Nanobody substitutions against UPF0235 protein ENN05_02685

The target was UPF0235 protein ENN05_02685 from a Deltaproteobacteria bacterium.

Target sequence: MWIRGSNDSTIVECRIHPNSSRDSIDGIKEDRLCVRLSAPPIEGRANKALIRFFSKQLHLAKARITIIQGEKSRIKVLCLEGIGTEEVLSGLSITL

Starting nanobody, numbered sequentially rather than by an antibody scheme: EVQLVESGGGLVQAGGSLRLSCVASGITISGRLMAWYRQPPGNERDWVATIVGNETFYADSVKGRFTVSRDNAKNTLYLQMNSLEPEDTATYYCWDKRRDIWGQGTLVTVSS

Co-folded model of the target and the binder:
């Protein structure tokens, strides 16, 4: 499942779509959260943009957001420390 | 002072196994996001495995062969490496995300 709790952290599986007109959530497809980013598909730039996007949407410090898998891939796994799954869903305006 | 000290590296034949240890001091590792990286000779540091809480994650190249774990009582992170290949030759580093600290590394050499 694309979102799950682990201790006091939340794990999120994403598919990234760079070169979009703006940063947004594009729904859930193939059990992954689809995230559109305006940043170019240059690995370091897209990763920074992804972290910034989640930080802004969830009011969560960037230091609490870690790409734990898929640093060089469009398929990424994020760890969000100090936030539960319900808070993440609410912050991203997602109803399951 | 916070320190991570890796050990357990060495020379091993292809197909063999090694267990690396990373002993932490100055922090309690329980639940923390920690990872193993490796740096092959003449190359950049590559991600190997991550543990956070009870969740583990692996690079495709090591999945099914390597296992990351921790022993909270010993404040030690482990990397069990099975079915070793010459391409696994590297210096292996332990990393703690919260403090952004690395160990000194332990060299693993896999001979064919």
């Amino acid at each position: 499942m694309w979102i799950r709790g682990s201790n006091d952290s939340t794990i999120v599986e994403c598919r990234i779509h760079p070169n979009s007109s703006r940063d947004s959530i594009d729904g859930i497809k193939e059990d992954r959260l689809c995230v559109r980013l305006s940043a170019p598909p240059i690995e370091g730039r897209a990763n920074k943009a992804l972290i910034r996007f989640f930080s802004k949407q969830l009011h969560l410090a960037k230091a609490r957001i870690t790409i734990i898998q898929g640093e060089k891939s469009r398929i990424k796994v994020l760890c969000l420390e100090g936030i539960g799954t319900e808070e993440v869903l609410s912050g991203l305006s997602i109803t399951l | 002072e916070v320190q991570l000290v890796e050990s357990g590296g060495g020379l091993v034949q292809a197909g063999g196994s090694l267990r690396l240890s990373c002993v932490a001091s100055g922090i309690t590792i329980s639940g923390r996001l920690m990872a193993w990286y490796r740096q092959p000779p003449g190359n950049e540091r590559d991600w190997v495995a991550t543990i956070v809480g009870n969740e583990t994650f692996y690079a495709d190249s090591v999945k099914g062969r390597f296992t990351v774990s921790r022993d909270n009582a010993k404040n030690t992170l482990y990397l069990q490496m099975n079915s070793l290949e010459p391409e696994d030759t590297a210096t292996y580093y332990c990393w703690d995300k919260r403090r952004d600290i690395w160990g000194q590394g332990t060299l693993v050499t896999v001979s064919s």

All structures and effects on binding were predicted by computer, and none was measured.

The first mutant carried F57K in the binder's CDR2, where F57 lay against target strand residues I68 and V77. It scored below the parent, the starting design. No reliable binding pose emerged, possibly because a flexible, charged lysine was a poor replacement for a ring covering two hydrophobic side chains.

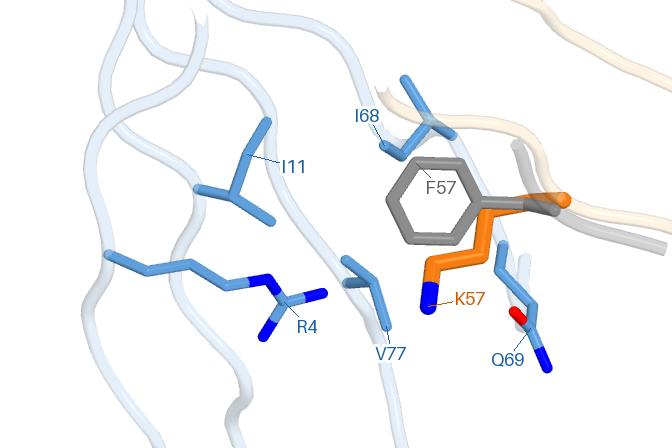
F57K with target R4, I11, I68, Q69 and V77, showing the old side chain in gray, the new one in orange and target residues in blue. In every panel, a dashed line is a polar contact in that particular model; the text goes by what most predictions agree on, which may be fewer bonds.

The next mutant combined N54P and F57Q in CDR2. Binder N54 only grazed target S6, while F57 covered target I68 and V77. Predicted binding was weaker, and the complex could not be modelled with confidence. A polar residue at 57 may again have been responsible, but the proline's effect could not be separated from it.

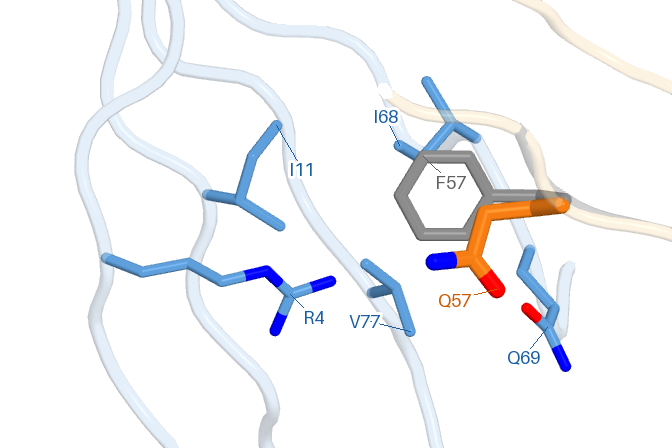
F57Q, overlaid on the parent's pose, with target R4, I11, I68, Q69 and V77.

In CDR1, G31Q was paired with L33V. Binder G31 brushed target loop residue N7, and L33 rested on target strand residues T66 and C79. The pair scored below the parent and left the pose uncertain. Valine may have lacked leucine's reach, or glutamine may have disturbed a loop shape that glycine allowed.

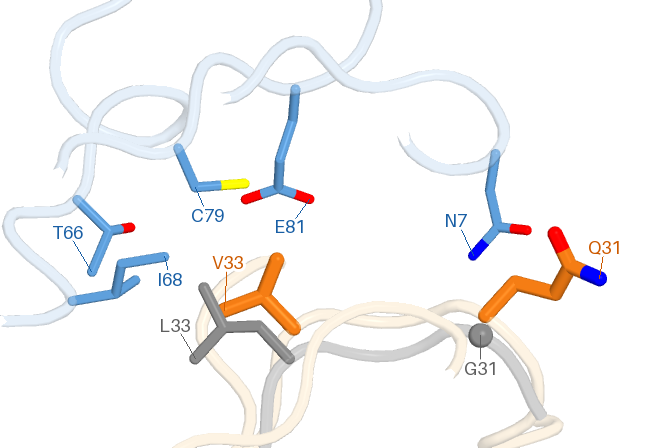
G31Q and L33V with target N7, T66, I68, C79 and E81.

F57T and K97N together altered the ring over target I68 and V77 and a CDR3 lysine that hydrogen-bonded to target T66 and the backbone of helical A63. Predicted binding weakened. There was no dependable pose to inspect, and with two contact sites changed, either substitution could have caused the loss.

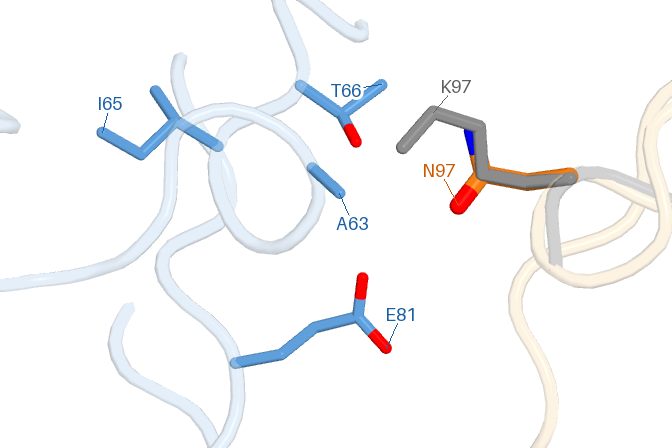
K97N, overlaid on the parent's pose, with target A63, I65, T66 and E81.

Y58L replaced a CDR2 tyrosine that had no consistent contact with the target. This mutant scored about level with the parent and was not kept. Leucine made no lasting contact either, which probably explained the indifference.

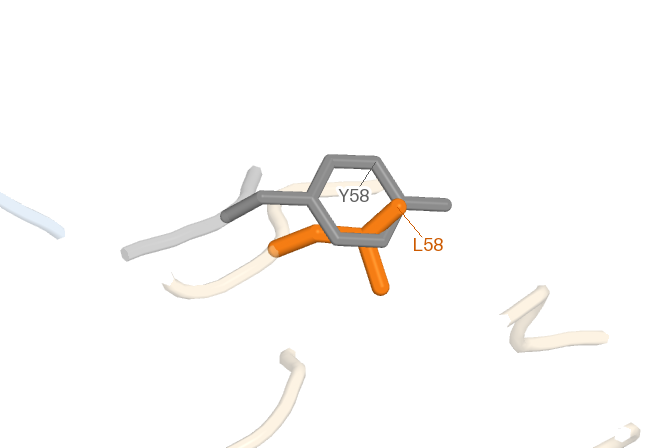
Y58L, with no target residue near enough to be drawn.

L33R put arginine in place of the CDR1 leucine that touched target T66 and C79. The result was weaker predicted binding, with no well-defined pose. A long, charged side chain was probably ill suited to the nonpolar contact around the target's cysteine.

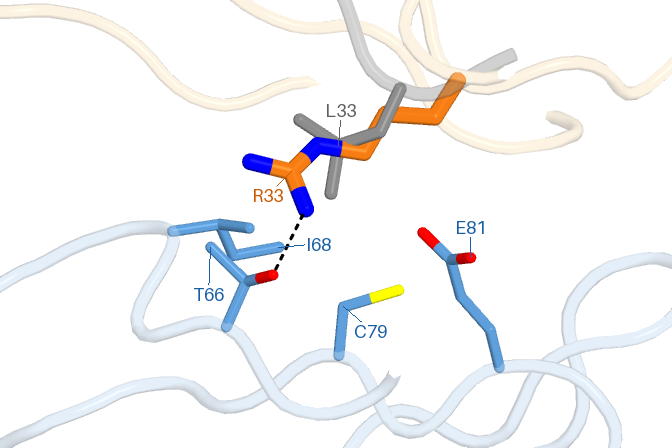
L33R with target T66, I68, C79 and E81.

K97G removed the side chain of the CDR3 lysine bonded to target A63 and T66. It scored below the parent, and the binder could not be placed reliably. Losing the lysine's hydrogen bonds was a plausible cause, although glycine may also have loosened the loop.

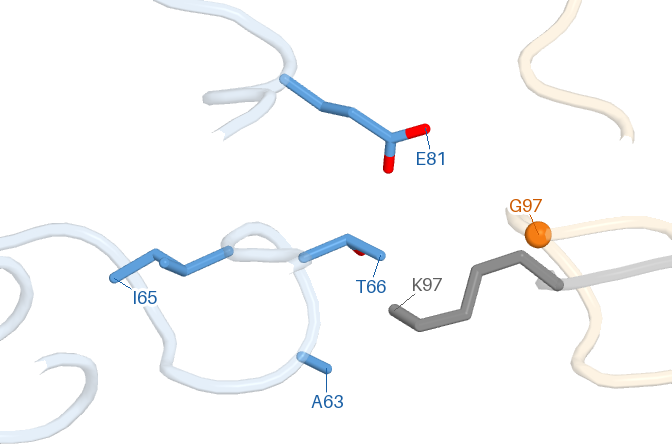
K97G with target A63, I65, T66 and E81.

K97M gave the same partner of target A63 and T66 an uncharged side chain of similar length. Predicted binding was again weaker and the pose unresolved. Taken with the glycine mutant, this suggested that length alone was insufficient and that lysine's amino group, a charged hydrogen-bond donor, mattered.

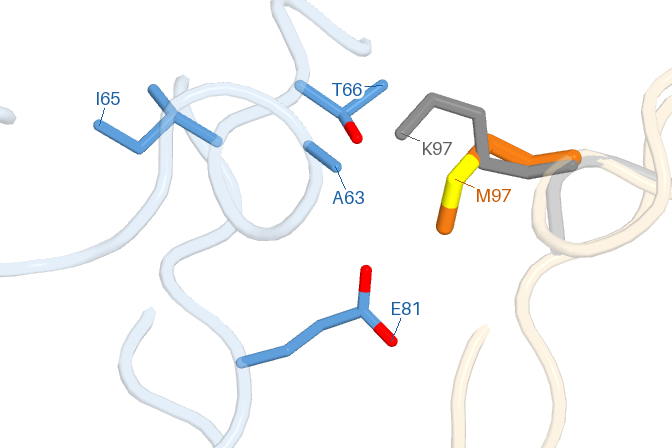
K97M, overlaid on the parent's pose, with target A63, I65, T66 and E81.

V52P and F57W were made together in CDR2, where V52 contacted target C79 and F57 contacted target I68 and V77. This mutant scored far above the parent and became the new parent.

The binder had shifted on the target. Its P52 met target C79 and E81, while W57 lay along target R4, G5, S6, S9 and I11 and hydrogen-bonded to S9. Binder L33 traded target T66 for E81, and framework Y37 gained both packing and a hydrogen bond to the backbone at target I68. The salt bridge from binder E55 to target R4 was lost. Proline may have stiffened CDR2 in a shape that presented the ring to the target's N-terminal strands, though this mutant alone could not divide the credit.

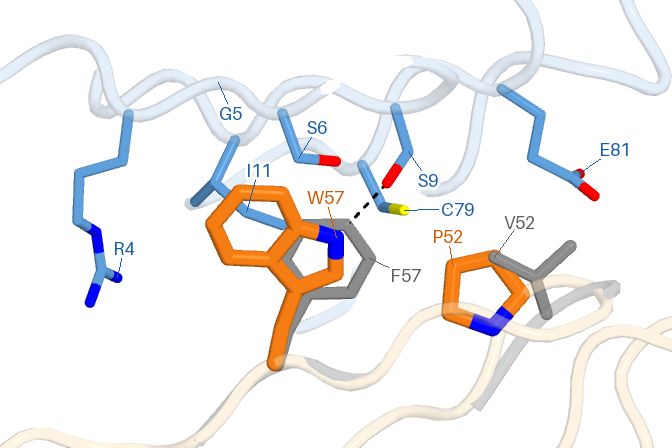
V52P and F57W, with the earlier binder overlaid on the new pose, beside target R4, G5, S6, S9, I11, C79 and E81.

E55Y changed a CDR2 glutamate that now hydrogen-bonded to target S6 and S9 and to the backbone of D8 and S9, while sitting against the like-charged D8. Predicted binding was much weaker. Tyrosine only leaned on target S6, so it seemed to have given up the hydrogen bonds while adding bulk beside a tight turn.

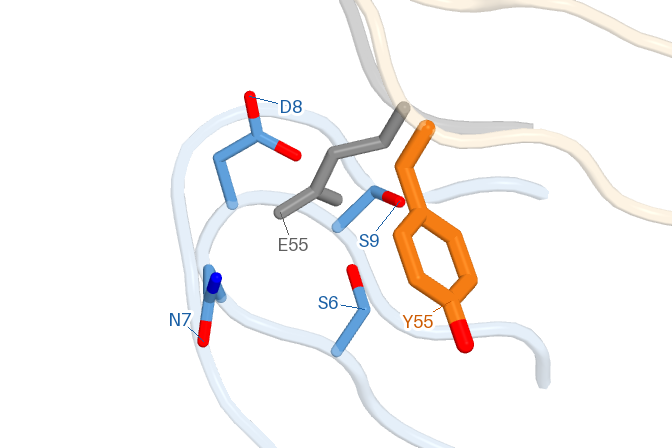
E55Y with target S6, N7, D8 and S9.

Y58H revisited the CDR2 tyrosine, whose backbone in this parent hydrogen-bonded to target R4. Predicted binding was essentially unchanged, and the parent was retained. Histidine made only glancing contact with R4, suggesting that neither the tyrosine ring nor that bond was decisive.

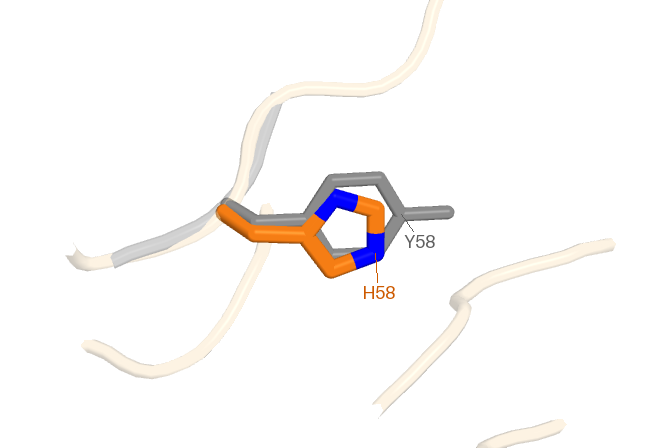
Y58H, with no target residue near enough to be drawn.

T50N replaced a CDR2 threonine that just reached target I68. The mutant fell far below the parent and yielded no trustworthy pose. So slight a contact did not explain the loss; the branched threonine may instead have supported the shape of the binding face.

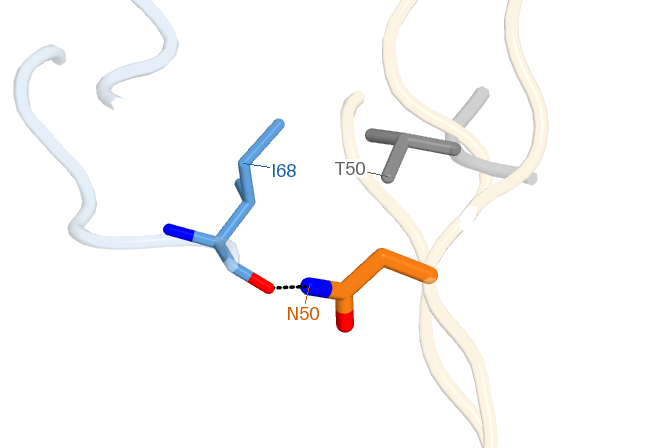
T50N with target I68.

W57F restored the binder's original phenylalanine while keeping P52. The tryptophan had spanned target R4, G5, S6, S9 and I11, with a hydrogen bond to S9. Predicted binding was stronger, and this mutant became the parent.

F57 sat on target G5, S9 and I11. Binder P52 exchanged target E81 for S9, and binder E55 lost hydrogen bonds to target S9 and the D8 backbone. The smaller ring may have fitted more easily, though the contacts gave no clear reason. Since this parent differed from the start only by V52P, the proline alone was enough for a large predicted gain.

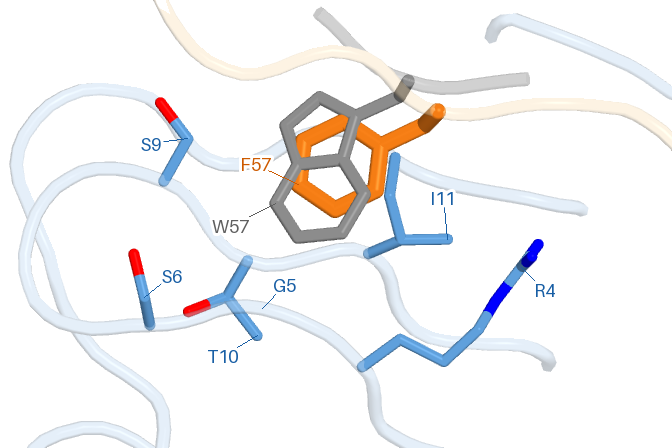
W57F with target R4, G5, S6, S9, T10 and I11.

L33Y introduced a ring at the CDR1 position that now touched target C79 and E81. It scored far below the parent, with no convincing pose. Tyrosine was probably too bulky. Along with the earlier arginine and, less directly, valine, it pointed to a site suited to leucine's size and shape.

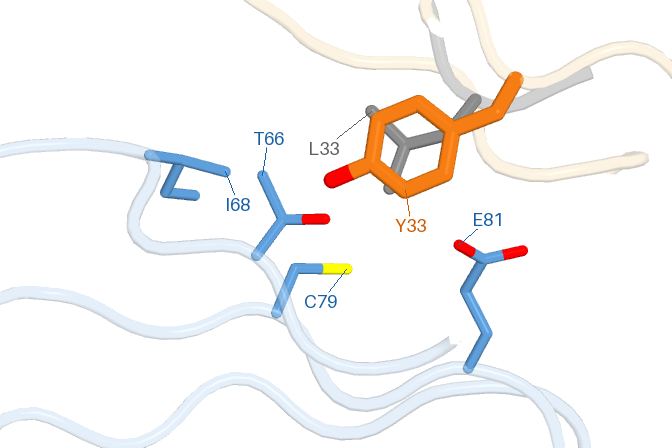
L33Y with target T66, I68, C79 and E81.

P52K and Y58M came as a pair in CDR2. The proline rested against target S9 and C79, and the tyrosine's backbone bonded to target R4. Predicted binding dropped sharply, and the pose became uncertain. Position 58 had tolerated other substitutions, making the loss of the compact, rigid proline the likelier cause, although P52K was not tested alone.

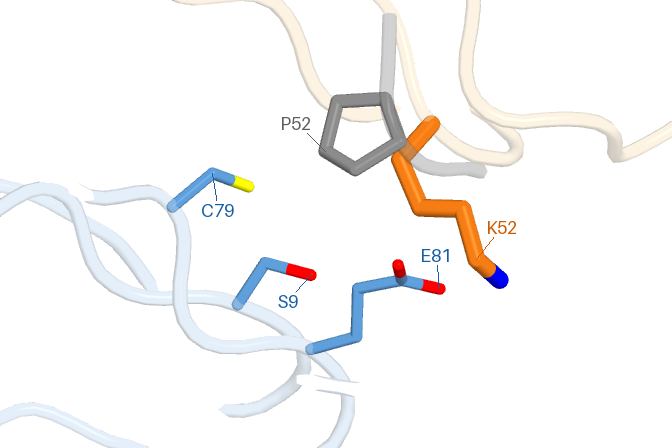
P52K with target S9, C79 and E81.

T50N was then made in the current parent, where the threonine lightly touched target I68 and C79. Once more it scored far below the parent. This time a shifted pose was modelled, in which N50 pressed against target I68 and hydrogen-bonded to its backbone. Binder L33 moved from target E81 to T66 and I68, and the binder's P52 backbone bonded to target S6. However, the framework lost its hydrogen bonds from Y37 to the target I68 backbone and from the W47 backbone to target Q69. Asparagine appeared to unsettle an arrangement that threonine supported, and the new bonds did not compensate.

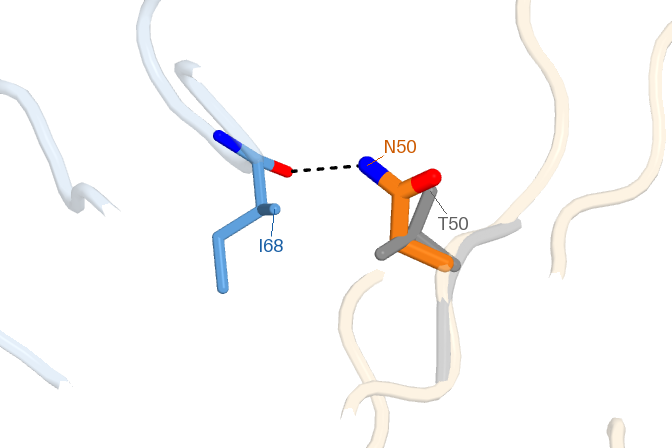
T50N, with the earlier binder overlaid on the new pose, beside target I68.

E55G removed the side chain of the CDR2 glutamate, which still hydrogen-bonded to target S6 and the S9 backbone. The mutant scored above the parent and was kept. G55 only skimmed target S6 and N7, but the binder's T56 backbone gained a hydrogen bond to S6, and F57 added contacts with target S6 and T10. The bond from binder W47 to target Q69 was lost. Tyrosine had also removed the charge, in an earlier parent, and fared badly, so glycine's small size or backbone freedom was the likelier benefit, letting its neighbours settle against the target.

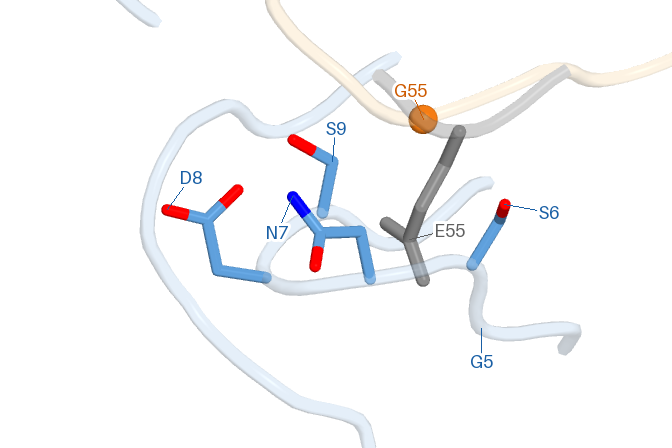
E55G with target G5, S6, N7, D8 and S9.

That mutant was the best design overall. It carried V52P and E55G, scored far above the starting nanobody and had a confidently predicted interface.

Final sequence: EVQLVESGGGLVQAGGSLRLSCVASGITISGRLMAWYRQPPGNERDWVATIPGNGTFYADSVKGRFTVSRDNAKNTLYLQMNSLEPEDTATYYCWDKRRDIWGQGTLVTVSS

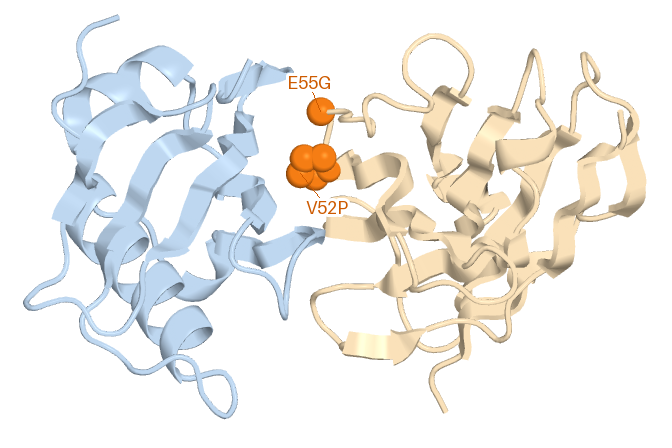
The final complex, with the target in pale blue, the binder in pale orange and the V52P and E55G sites as orange spheres.

The predictions favored a binder whose CDR2 lay closely along the target's N-terminal strands. That meant proline at 52 against target S9 and C79, glycine at 55, and an aromatic ring at 57, preferably phenylalanine, across target R4, G5, S6, S9, T10 and I11. The backbones of binder T56 and Y58 bonded to target S6 and R4, respectively, and the side chain at 58 appeared to tolerate change.

Across the rest of the site, they favored leucine at binder position 33 against target C79 and E81, and lysine at 97 hydrogen-bonding to target T66 and the backbones of A63 and I65. Other binder contacts were modelled but never varied: Y37 with the target I68 backbone, W47 with target I68 and Q69, W95 with target T66, and D60 in a salt bridge with target R4, which also lay near the binder's like-charged K63.

The predictions disfavored charged or bulky residues at binder position 33, asparagine in place of T50, tyrosine at 55 and, on the evidence of a double mutant, lysine at 52. Polar residues at 57 and replacements of K97 also weakened predicted binding, although these were tried only in the starting design.